The starting design was an 80-residue helical minibinder that lay with its first and fourth helices against a thioredoxin domain-containing protein from an unclassified Zierdtviridae virus.

Target sequence: MTGLNPERVDQKYLDENVLHREGTPHLVYVTGDDDFYKRLVYPVLEEVISSTDGDMTVVEVDAFGDATFPADYQVLFVPTMFFFRRGEVQQSVTGIIPTDILMELARGACKPTTAEMLAEQLREAQEKTGQG

Starting binder: MMTVEEKKRRLVEINEEQRELYPNSPYDFAELAKRVSTAEEAAALIEEVKKGDPDDPSYYFVLHSLRFLALINAEEEREQ

The two are predicted to dock like this:
């Protein structure tokens, strides 16, 4: 466990690492400047990240700062969390929710969709048969 | 794109949903929002709410909702 201290990122980071088809799994945590929510939420996020074997990167975005992401995604409440995979929102959470529910959502967001799973299964079957 | 009025309505709706999850919250954002017509009034109300209990999670989401309300009113003032 790396001790969760998410980097606060700007719009350029989001555009380059999150908001495109090659974007890796990210939890984008839109927040304000108070420490209370961080104390409440960070232990849970550490557990979730650990359960994903480090596949999910957590970053913070200032809800009231210079990035356009909060307005672009219609954020009107803090905290708001977005789970991204391959440039697409997998799940979003507005407000404070029970810890066990948040963990279930995060684990689900790291999994391929049913469509992605079927496409991958077809590709794997083609590779095993040597069929091009 | 949401209009200013749609943003204000949505903000109240979100706070009502959060209030249902925290039924002991002393804050009624819908009533607080009725007291705000300008960004300056939102800022004044933020100072009043800060006197509340910071151990209550609803304290924080109400304060941040007032910050959003201030931004929405400031946007409206610039567009008129």
């Amino acid at each position: 466990m790396t001790g969760l201290n998410p980097e606060r990122v700007d719009q350029k980071y989001l555009d380059e690492n999150v908001l495109h088809r090659e974007g890796t799994p990210h939890l984008v945590y839109v927040t304000g400047d108070d420490d209370f929510y961080k104390r409440l939420v960070y232990p849970v996020l550490e557990e979730v990240i650990s359960s994903t074997d480090g596949d999910m990167t957590v970053v913070e975005v200032d809800a009231f700062g210079d990035a356009t992401f909060p307005a672009d995604y219609q954020v009107l409440f803090v905290p708001t969390m977005f789970f991204f995979r391959r440039g697409e929102v997998q799940q979003s959470v507005t407000g404070i929710i029970p810890t066990d529910i948040l963990m279930e959502l995060a684990r689900g967001a790291c999994k391929p969709t049913t469509a992605e799973m079927l496409a991958e299964q077809l590709r794997e079957a083609q590779e095993k048969t040597g069929q091009g | 794109m949401m209009t200013v009025e749609e943003k204000k309505r949505r903000l109240v709706e979100i706070n009502e949903e959060q209030r249902e999850l925290y039924p002991n919250s002393p804050y009624d954002f819908a009533e607080l929002a009725k007291r705000v017509s300008t960004a300056e009034e939102a800022a004044a109300l933020i100072e009043e709410v800060k006197k509340g209990d910071p151990d209550d999670p609803s304290y924080y989401f109400v304060l941040h909702s007032l910050r959003f309300l201030a931004l929405i009113n400031a946007e409206e003032e610039r567009e008129q």

Every structure and outcome here reflects a prediction model's judgment of the interface, and none comes from experiment.

The site consisted mostly of loops. From helix 1, Lys7 and Arg10 rested on target Leu76, Ile14 met Phe77, and Gln18 hydrogen-bonded to the Ile96 backbone. From helix 4, Tyr60 and His64 reached target Asp34, while Phe68 lay against Phe64 and the stretch from Val75 to Val78. Each variant was made from the incumbent, the best design so far, and compared with it.

The first variant, A30G with I46L, was superior by the score and became the incumbent. These positions, in helices 2 and 3, made no lasting contact with the target before or after, so the contacts do not explain the gain.

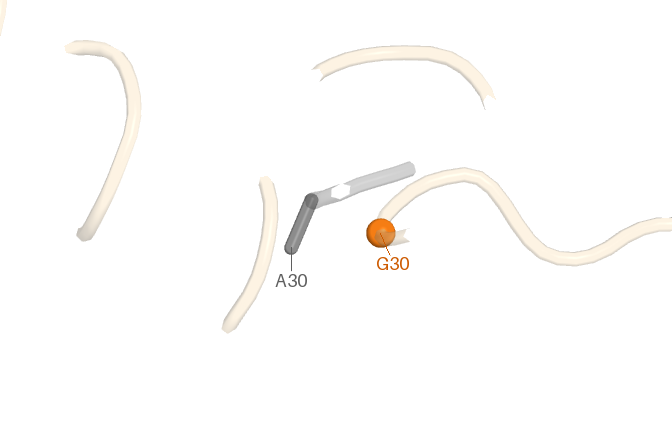
A30G, with no target residue near enough to draw; close-ups show old side chains in gray, new ones in orange and target residues in blue. In every panel, a dashed line is a polar contact in that particular model; a bond that most other predictions lack is treated as absent in the text.

F61W with F68Y was far inferior by the score, and no reliable binding arrangement was predicted. Binder Phe61 had touched target Tyr37 and Phe77, and Phe68 had occupied the nonpolar patch beside Val78. The larger indole may have crowded its neighbors, or the new hydroxyl may have lacked a partner.

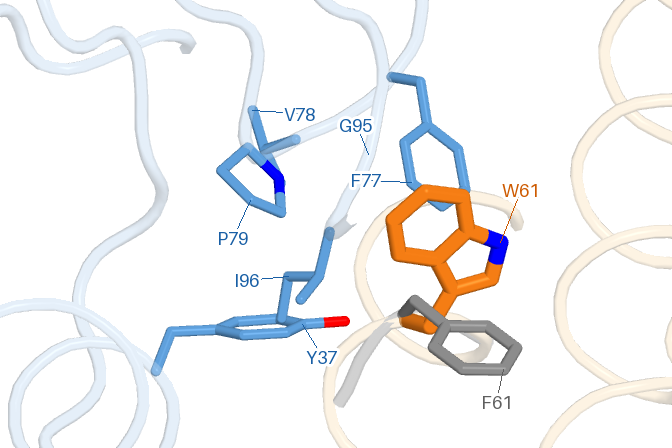
F61W, overlaid on the earlier pose, near target Tyr37, Phe77 and Ile96.

Q18K, P54A and F68Y together were also far inferior, leaving the binder's placement uncertain. Lysine lacks the amide with which Gln18 bonded to the target's Ile96 backbone, while loop residue Pro54 had only grazed Phe36. Tyr68 recurred, but its share of the loss could not be separated.

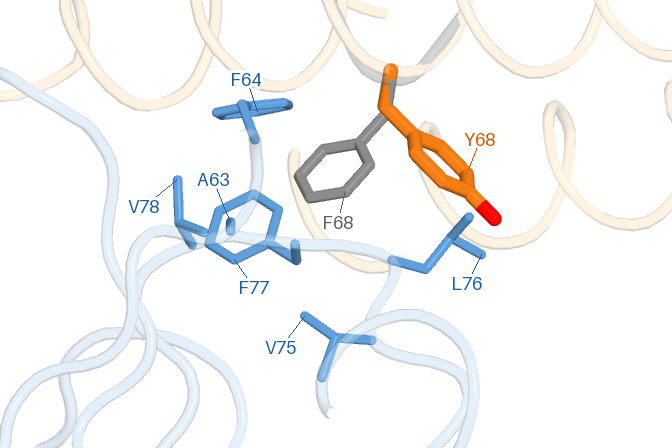
F68Y, overlaid on the earlier pose, among target Phe64 and Val75 to Val78.

Combining I14R, F68V and I72F gave a far inferior score and no trustworthy complex. Arginine brought charge to where Ile14 had met target Phe77 and Thr94, valine shortened the reach of position 68, and phenylalanine enlarged a residue that had just brushed Leu76. Any of these could have spoiled the fit.

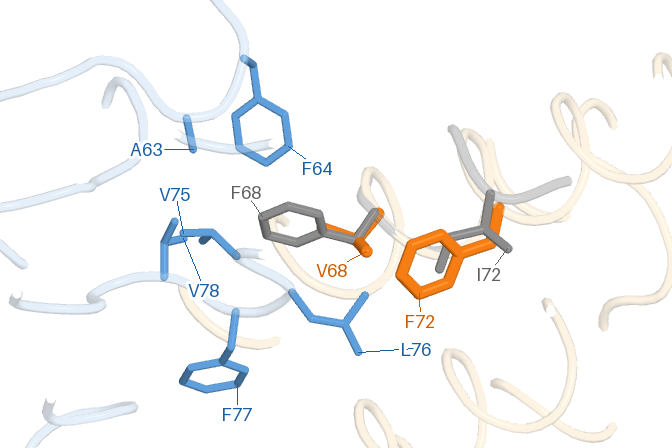
F68V and I72F, overlaid on the earlier pose, beside target Phe64, Leu76 and Phe77.

The helix 1 pair K7L and Q18W proved far inferior by the score, with no dependable docking. Lys7 had leaned on target Leu76, a plausible neighbor for leucine too. Suspicion therefore fell more on tryptophan, which is bulky for the space by Phe77 and Gly95 and might not preserve the bond to Ile96.

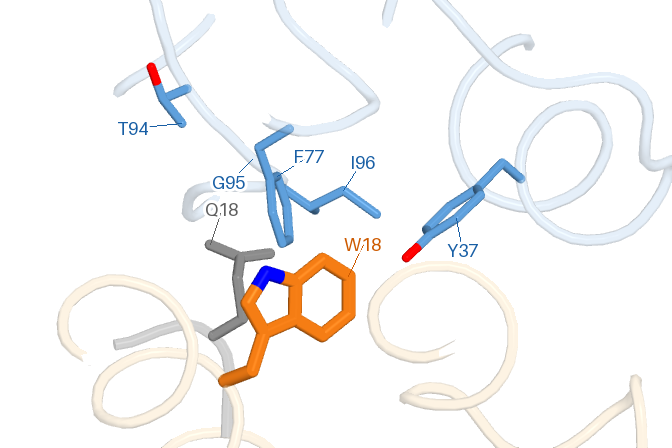
Q18W, overlaid on the earlier pose, near target Phe77, Gly95 and Ile96.

R67Q with F68H was far inferior, and the model could not place the binder with confidence. Both original residues had rested on target Phe64. Histidine keeps a ring but is smaller and more polar, probably a poor match for this greasy surface, and glutamine gives up arginine's length and charge.

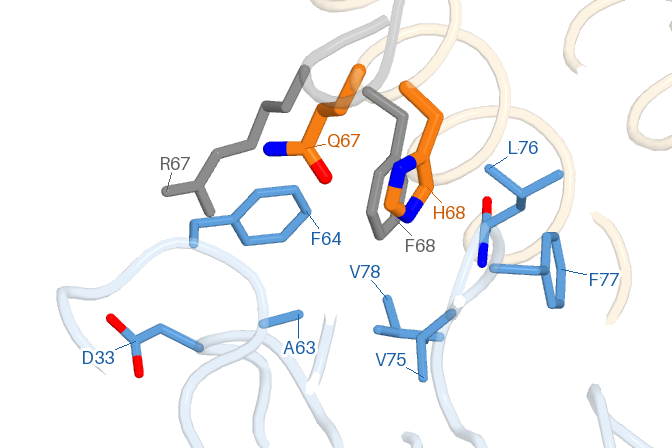
F68H and R67Q near target Asp33, Phe64 and Val78.

At the same positions, R67K and F68L were likewise far inferior by the score and produced no credible complex. These replacements preserved charge and hydrophobicity, which suggested that shape mattered too: the flat guanidinium, the flat ring, or both.

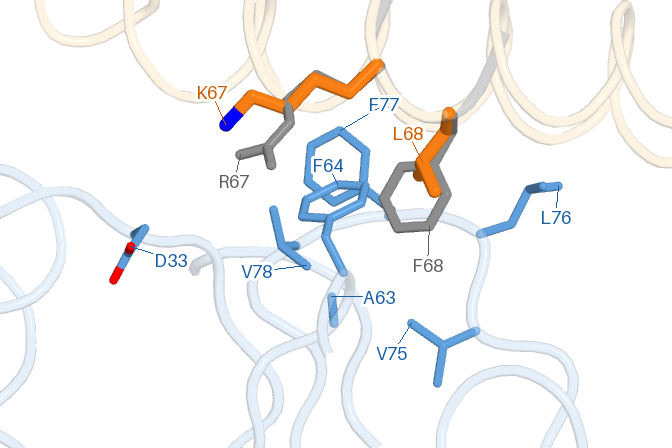
F68L and R67K, overlaid on the earlier pose, near target Asp33, Phe64 and Val78.

R10H with Y22F was level by the score, and the incumbent stayed. Histidine kept only a light touch on target Leu76, whereas Phe22, in the loop after helix 1, settled against Ile96, which tyrosine had merely skimmed. The small loss and gain may have offset each other.

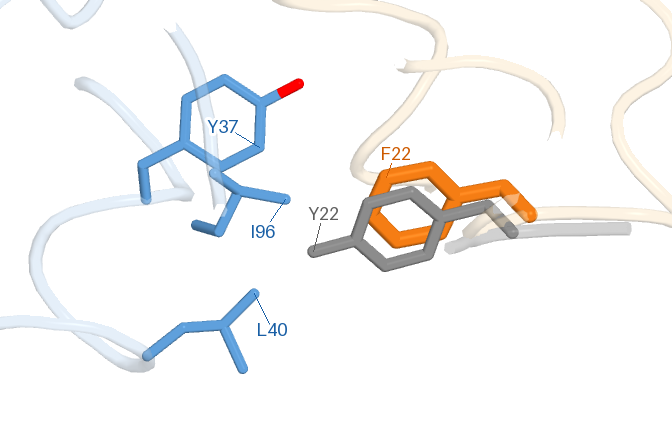
Y22F near target Tyr37, Leu40 and Ile96.

L21W and L71M also scored about even and were not kept. At binder position 21, tryptophan traded leucine's contact with target Ile96 for Ile97 and Pro98, while Tyr22 took up Ile96. Methionine met Phe64 as Leu71 had. Both positions appeared to tolerate another hydrophobic side chain.

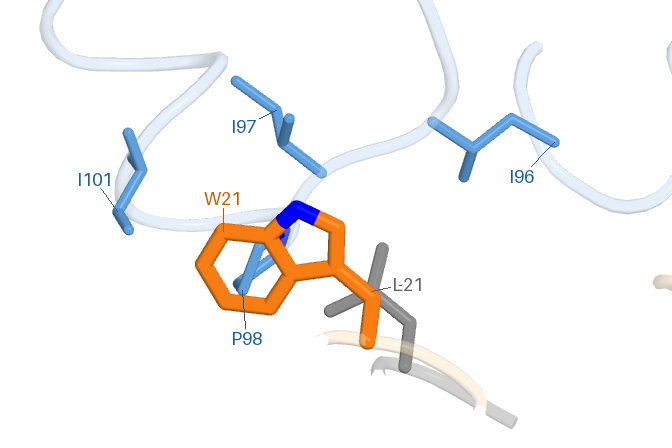
L21W beside target Ile96, Ile97, Pro98 and Ile101.

F68M with L71M was far inferior by the score, and no convincing arrangement emerged. Since Met71 had been tolerated in the preceding variant, Met68 was the likelier cause. A flexible chain presumably could not replace a broad ring between target Phe64 and Phe77.

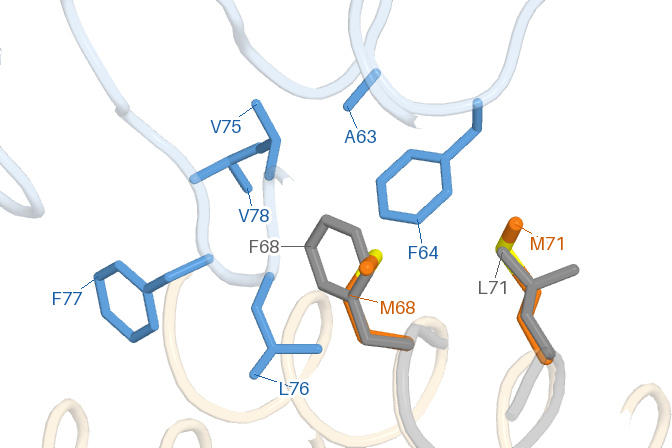
F68M and L71M, overlaid on the earlier pose, against target Phe64 and Val75 to Val78.

S65N and R67L, both in helix 4, were far inferior and left the docking unresolved. Ser65 had only just reached target Phe77, and Arg67 had lain on Phe64. Asparagine is larger than serine and favors helices poorly, while leucine removes a positive charge near the acidic Asp33 loop. Either might have been responsible.

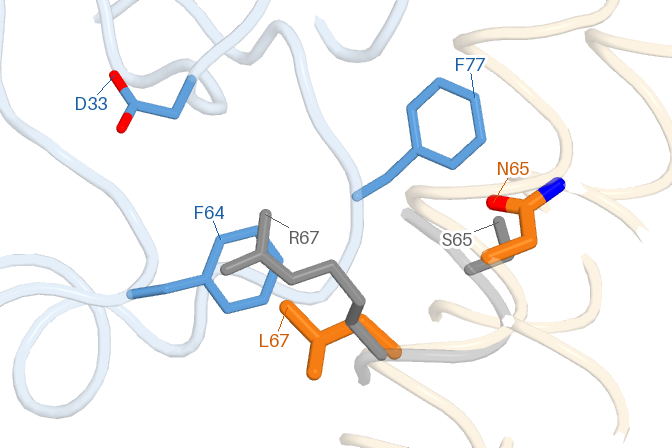
R67L and S65N, overlaid on the earlier pose, near target Asp33, Phe64 and Phe77.

The variant carrying L11F, L21F and A33V was superior by the score and took over as incumbent. The new residues kept their predecessors' roles: Phe11 grazed target Leu76, Phe21 covered Ile96, and Val33 stayed off the interface. Elsewhere, Asn15 reached Phe77, Tyr60 met target Asp33, and His64 bonded to that residue's backbone, while helix 4 lost packing against Phe36 and Tyr37. This shift may explain the gain, though no single replacement could be credited.

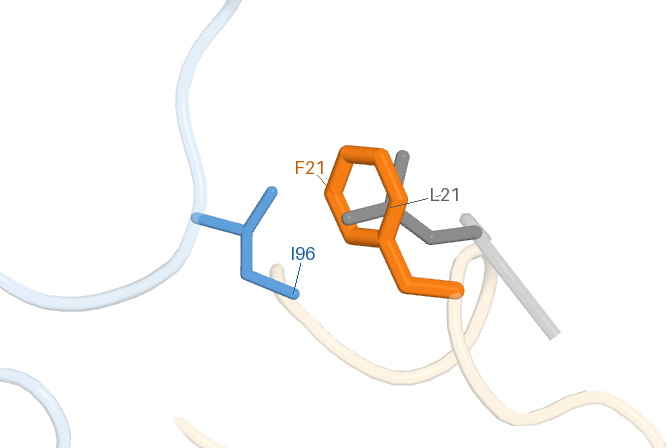
L21F against target Ile96, with the old binder overlaid on the new pose.

Y60R with F61A was inferior by the score. Tyr60 had lain against target Asp33 and Asp34, but arginine, despite its complementary charge, only skimmed Asp34 and Phe36. Alanine gave up the contact with Phe77, and His64 lost its bond to Asp33. Pro57 regained Phe36, apparently too little to make up for the missing rings.

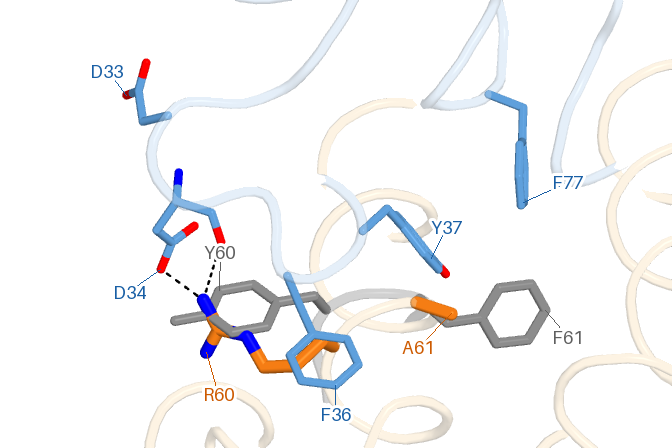
Y60R and F61A near target Asp33, Asp34, Phe36, Tyr37 and Phe77.

Q18H and F68P made a far inferior variant whose position on the target was uncertain. Histidine may not have reproduced glutamine's bond to the Ile96 backbone. Proline removed the ring from the nonpolar patch and, lacking a backbone NH, could also have distorted helix 4.

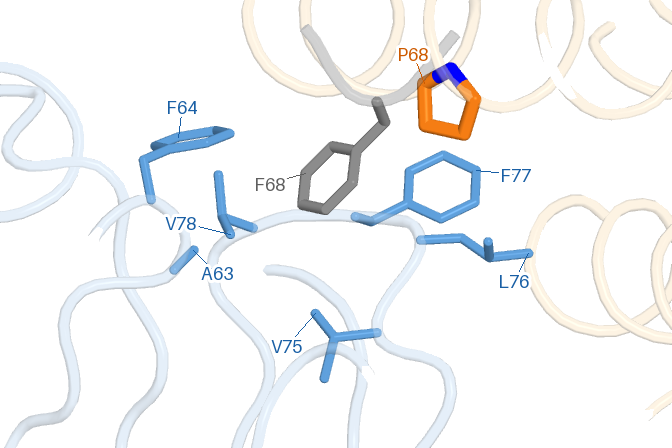
F68P facing target Phe64 and Val75 to Val78.

R10S, Y60K and F68Y were far inferior by the score, again without a reliable complex. The replacements altered the binder's contacts with target Leu76, the Asp33 and Asp34 pair, and the Phe64 patch, respectively. Tyr68 had now accompanied the same outcome with different partners, suggesting that even an added hydroxyl was unwelcome there.

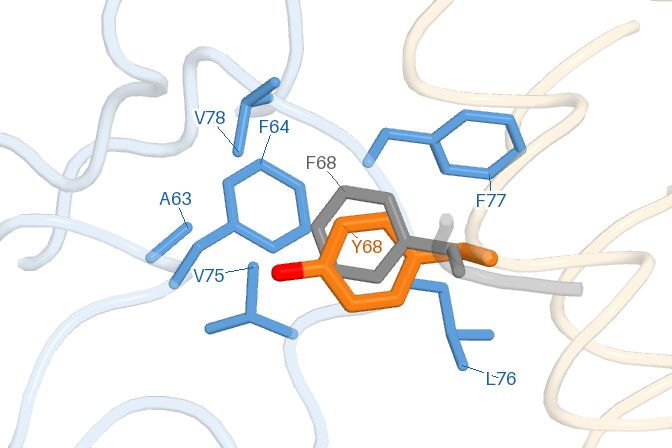
F68Y among target Ala63, Phe64 and Val75 to Val78.

F61Y with V62E was superior by the score and became the incumbent. Tyrosine kept the ring contact with target Phe77, position 62 remained out of contact, and Asn15 slipped off Phe77. The contacts leave this gain unexplained, although a more polar surface on helix 4 may have helped.

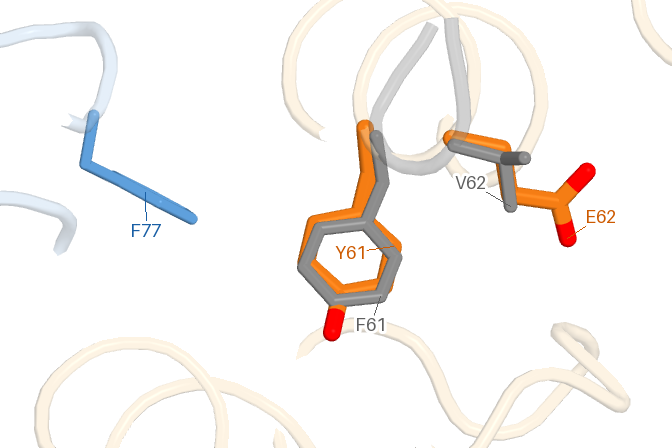
F61Y and V62E with target Phe77.

Y22V with Y60K scored as inferior. Lys60 stayed against target Asp34 and formed both a salt bridge and a backbone hydrogen bond with Asp33, but binder Arg67 lost its own salt bridge to that aspartate. The lysine may simply have displaced an existing partner. Valine, meanwhile, swapped Tyr22's faint contact with Ile96 for one with Tyr37.

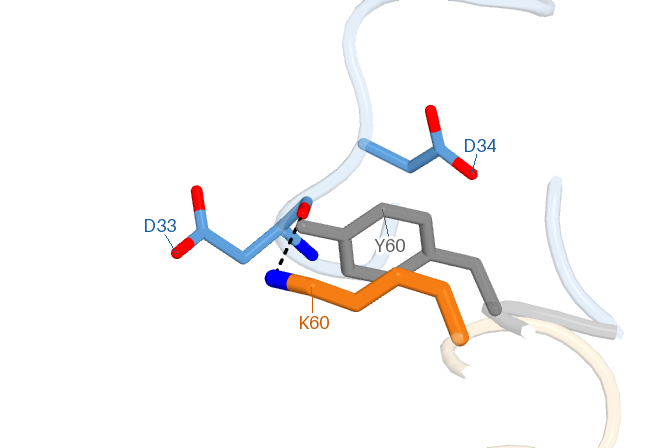
Y60K beside target Asp33 and Asp34.

F21G with H64Q was far inferior by the score. Glycine left target Ile96 without its ring and probably weakened helix 1. Gln64 still touched target Phe64 and Val78, but lost histidine's contact with Gly32 and its bond to the Asp33 backbone. Helix 1 also gave up packing on Leu76, Thr94 and Gly95, and new hydrogen bonds from Gln18 and Tyr22 did not appear to compensate.

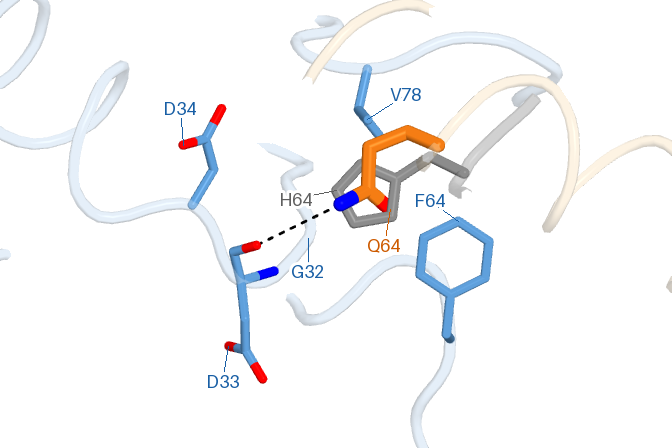
H64Q near target Gly32, Asp33, Asp34, Phe64 and Val78.

The best design overall carried L11F, L21F, A30G, A33V, I46L, F61Y and V62E. It was far superior to the start by the score, and its interface was predicted with confidence.

Final binder: MMTVEEKKRRFVEINEEQREFYPNSPYDFGELVKRVSTAEEAAALLEEVKKGDPDDPSYYYELHSLRFLALINAEEEREQ

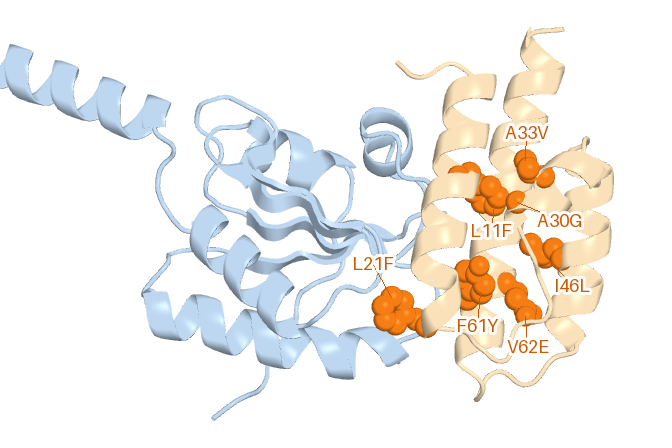
The final complex, with the target pale blue, the binder pale orange and changed side chains as orange spheres.

Against this target, the predictions favored phenylalanine at binder position 68, set among target Phe64 and Val75 to Val78. Every variant that replaced it was far inferior, although it was never replaced alone. They also favored Gln18 and His64 for hydrogen bonds to the exposed backbone of target Ile96 and Asp33, and Arg67 for covering Phe64 while pairing with Asp33.

Around these, the modelled interface did best with Tyr60 on the acidic loop, a phenylalanine or tyrosine at 61 and Ile14 against Phe77, and sizable hydrophobic side chains at 21 and 71 for Ile96 and Phe64. The predictions argued against stripping those side chains down, putting bulk or charge at 18, or trading Tyr60 for a basic residue merely because aspartates lay nearby.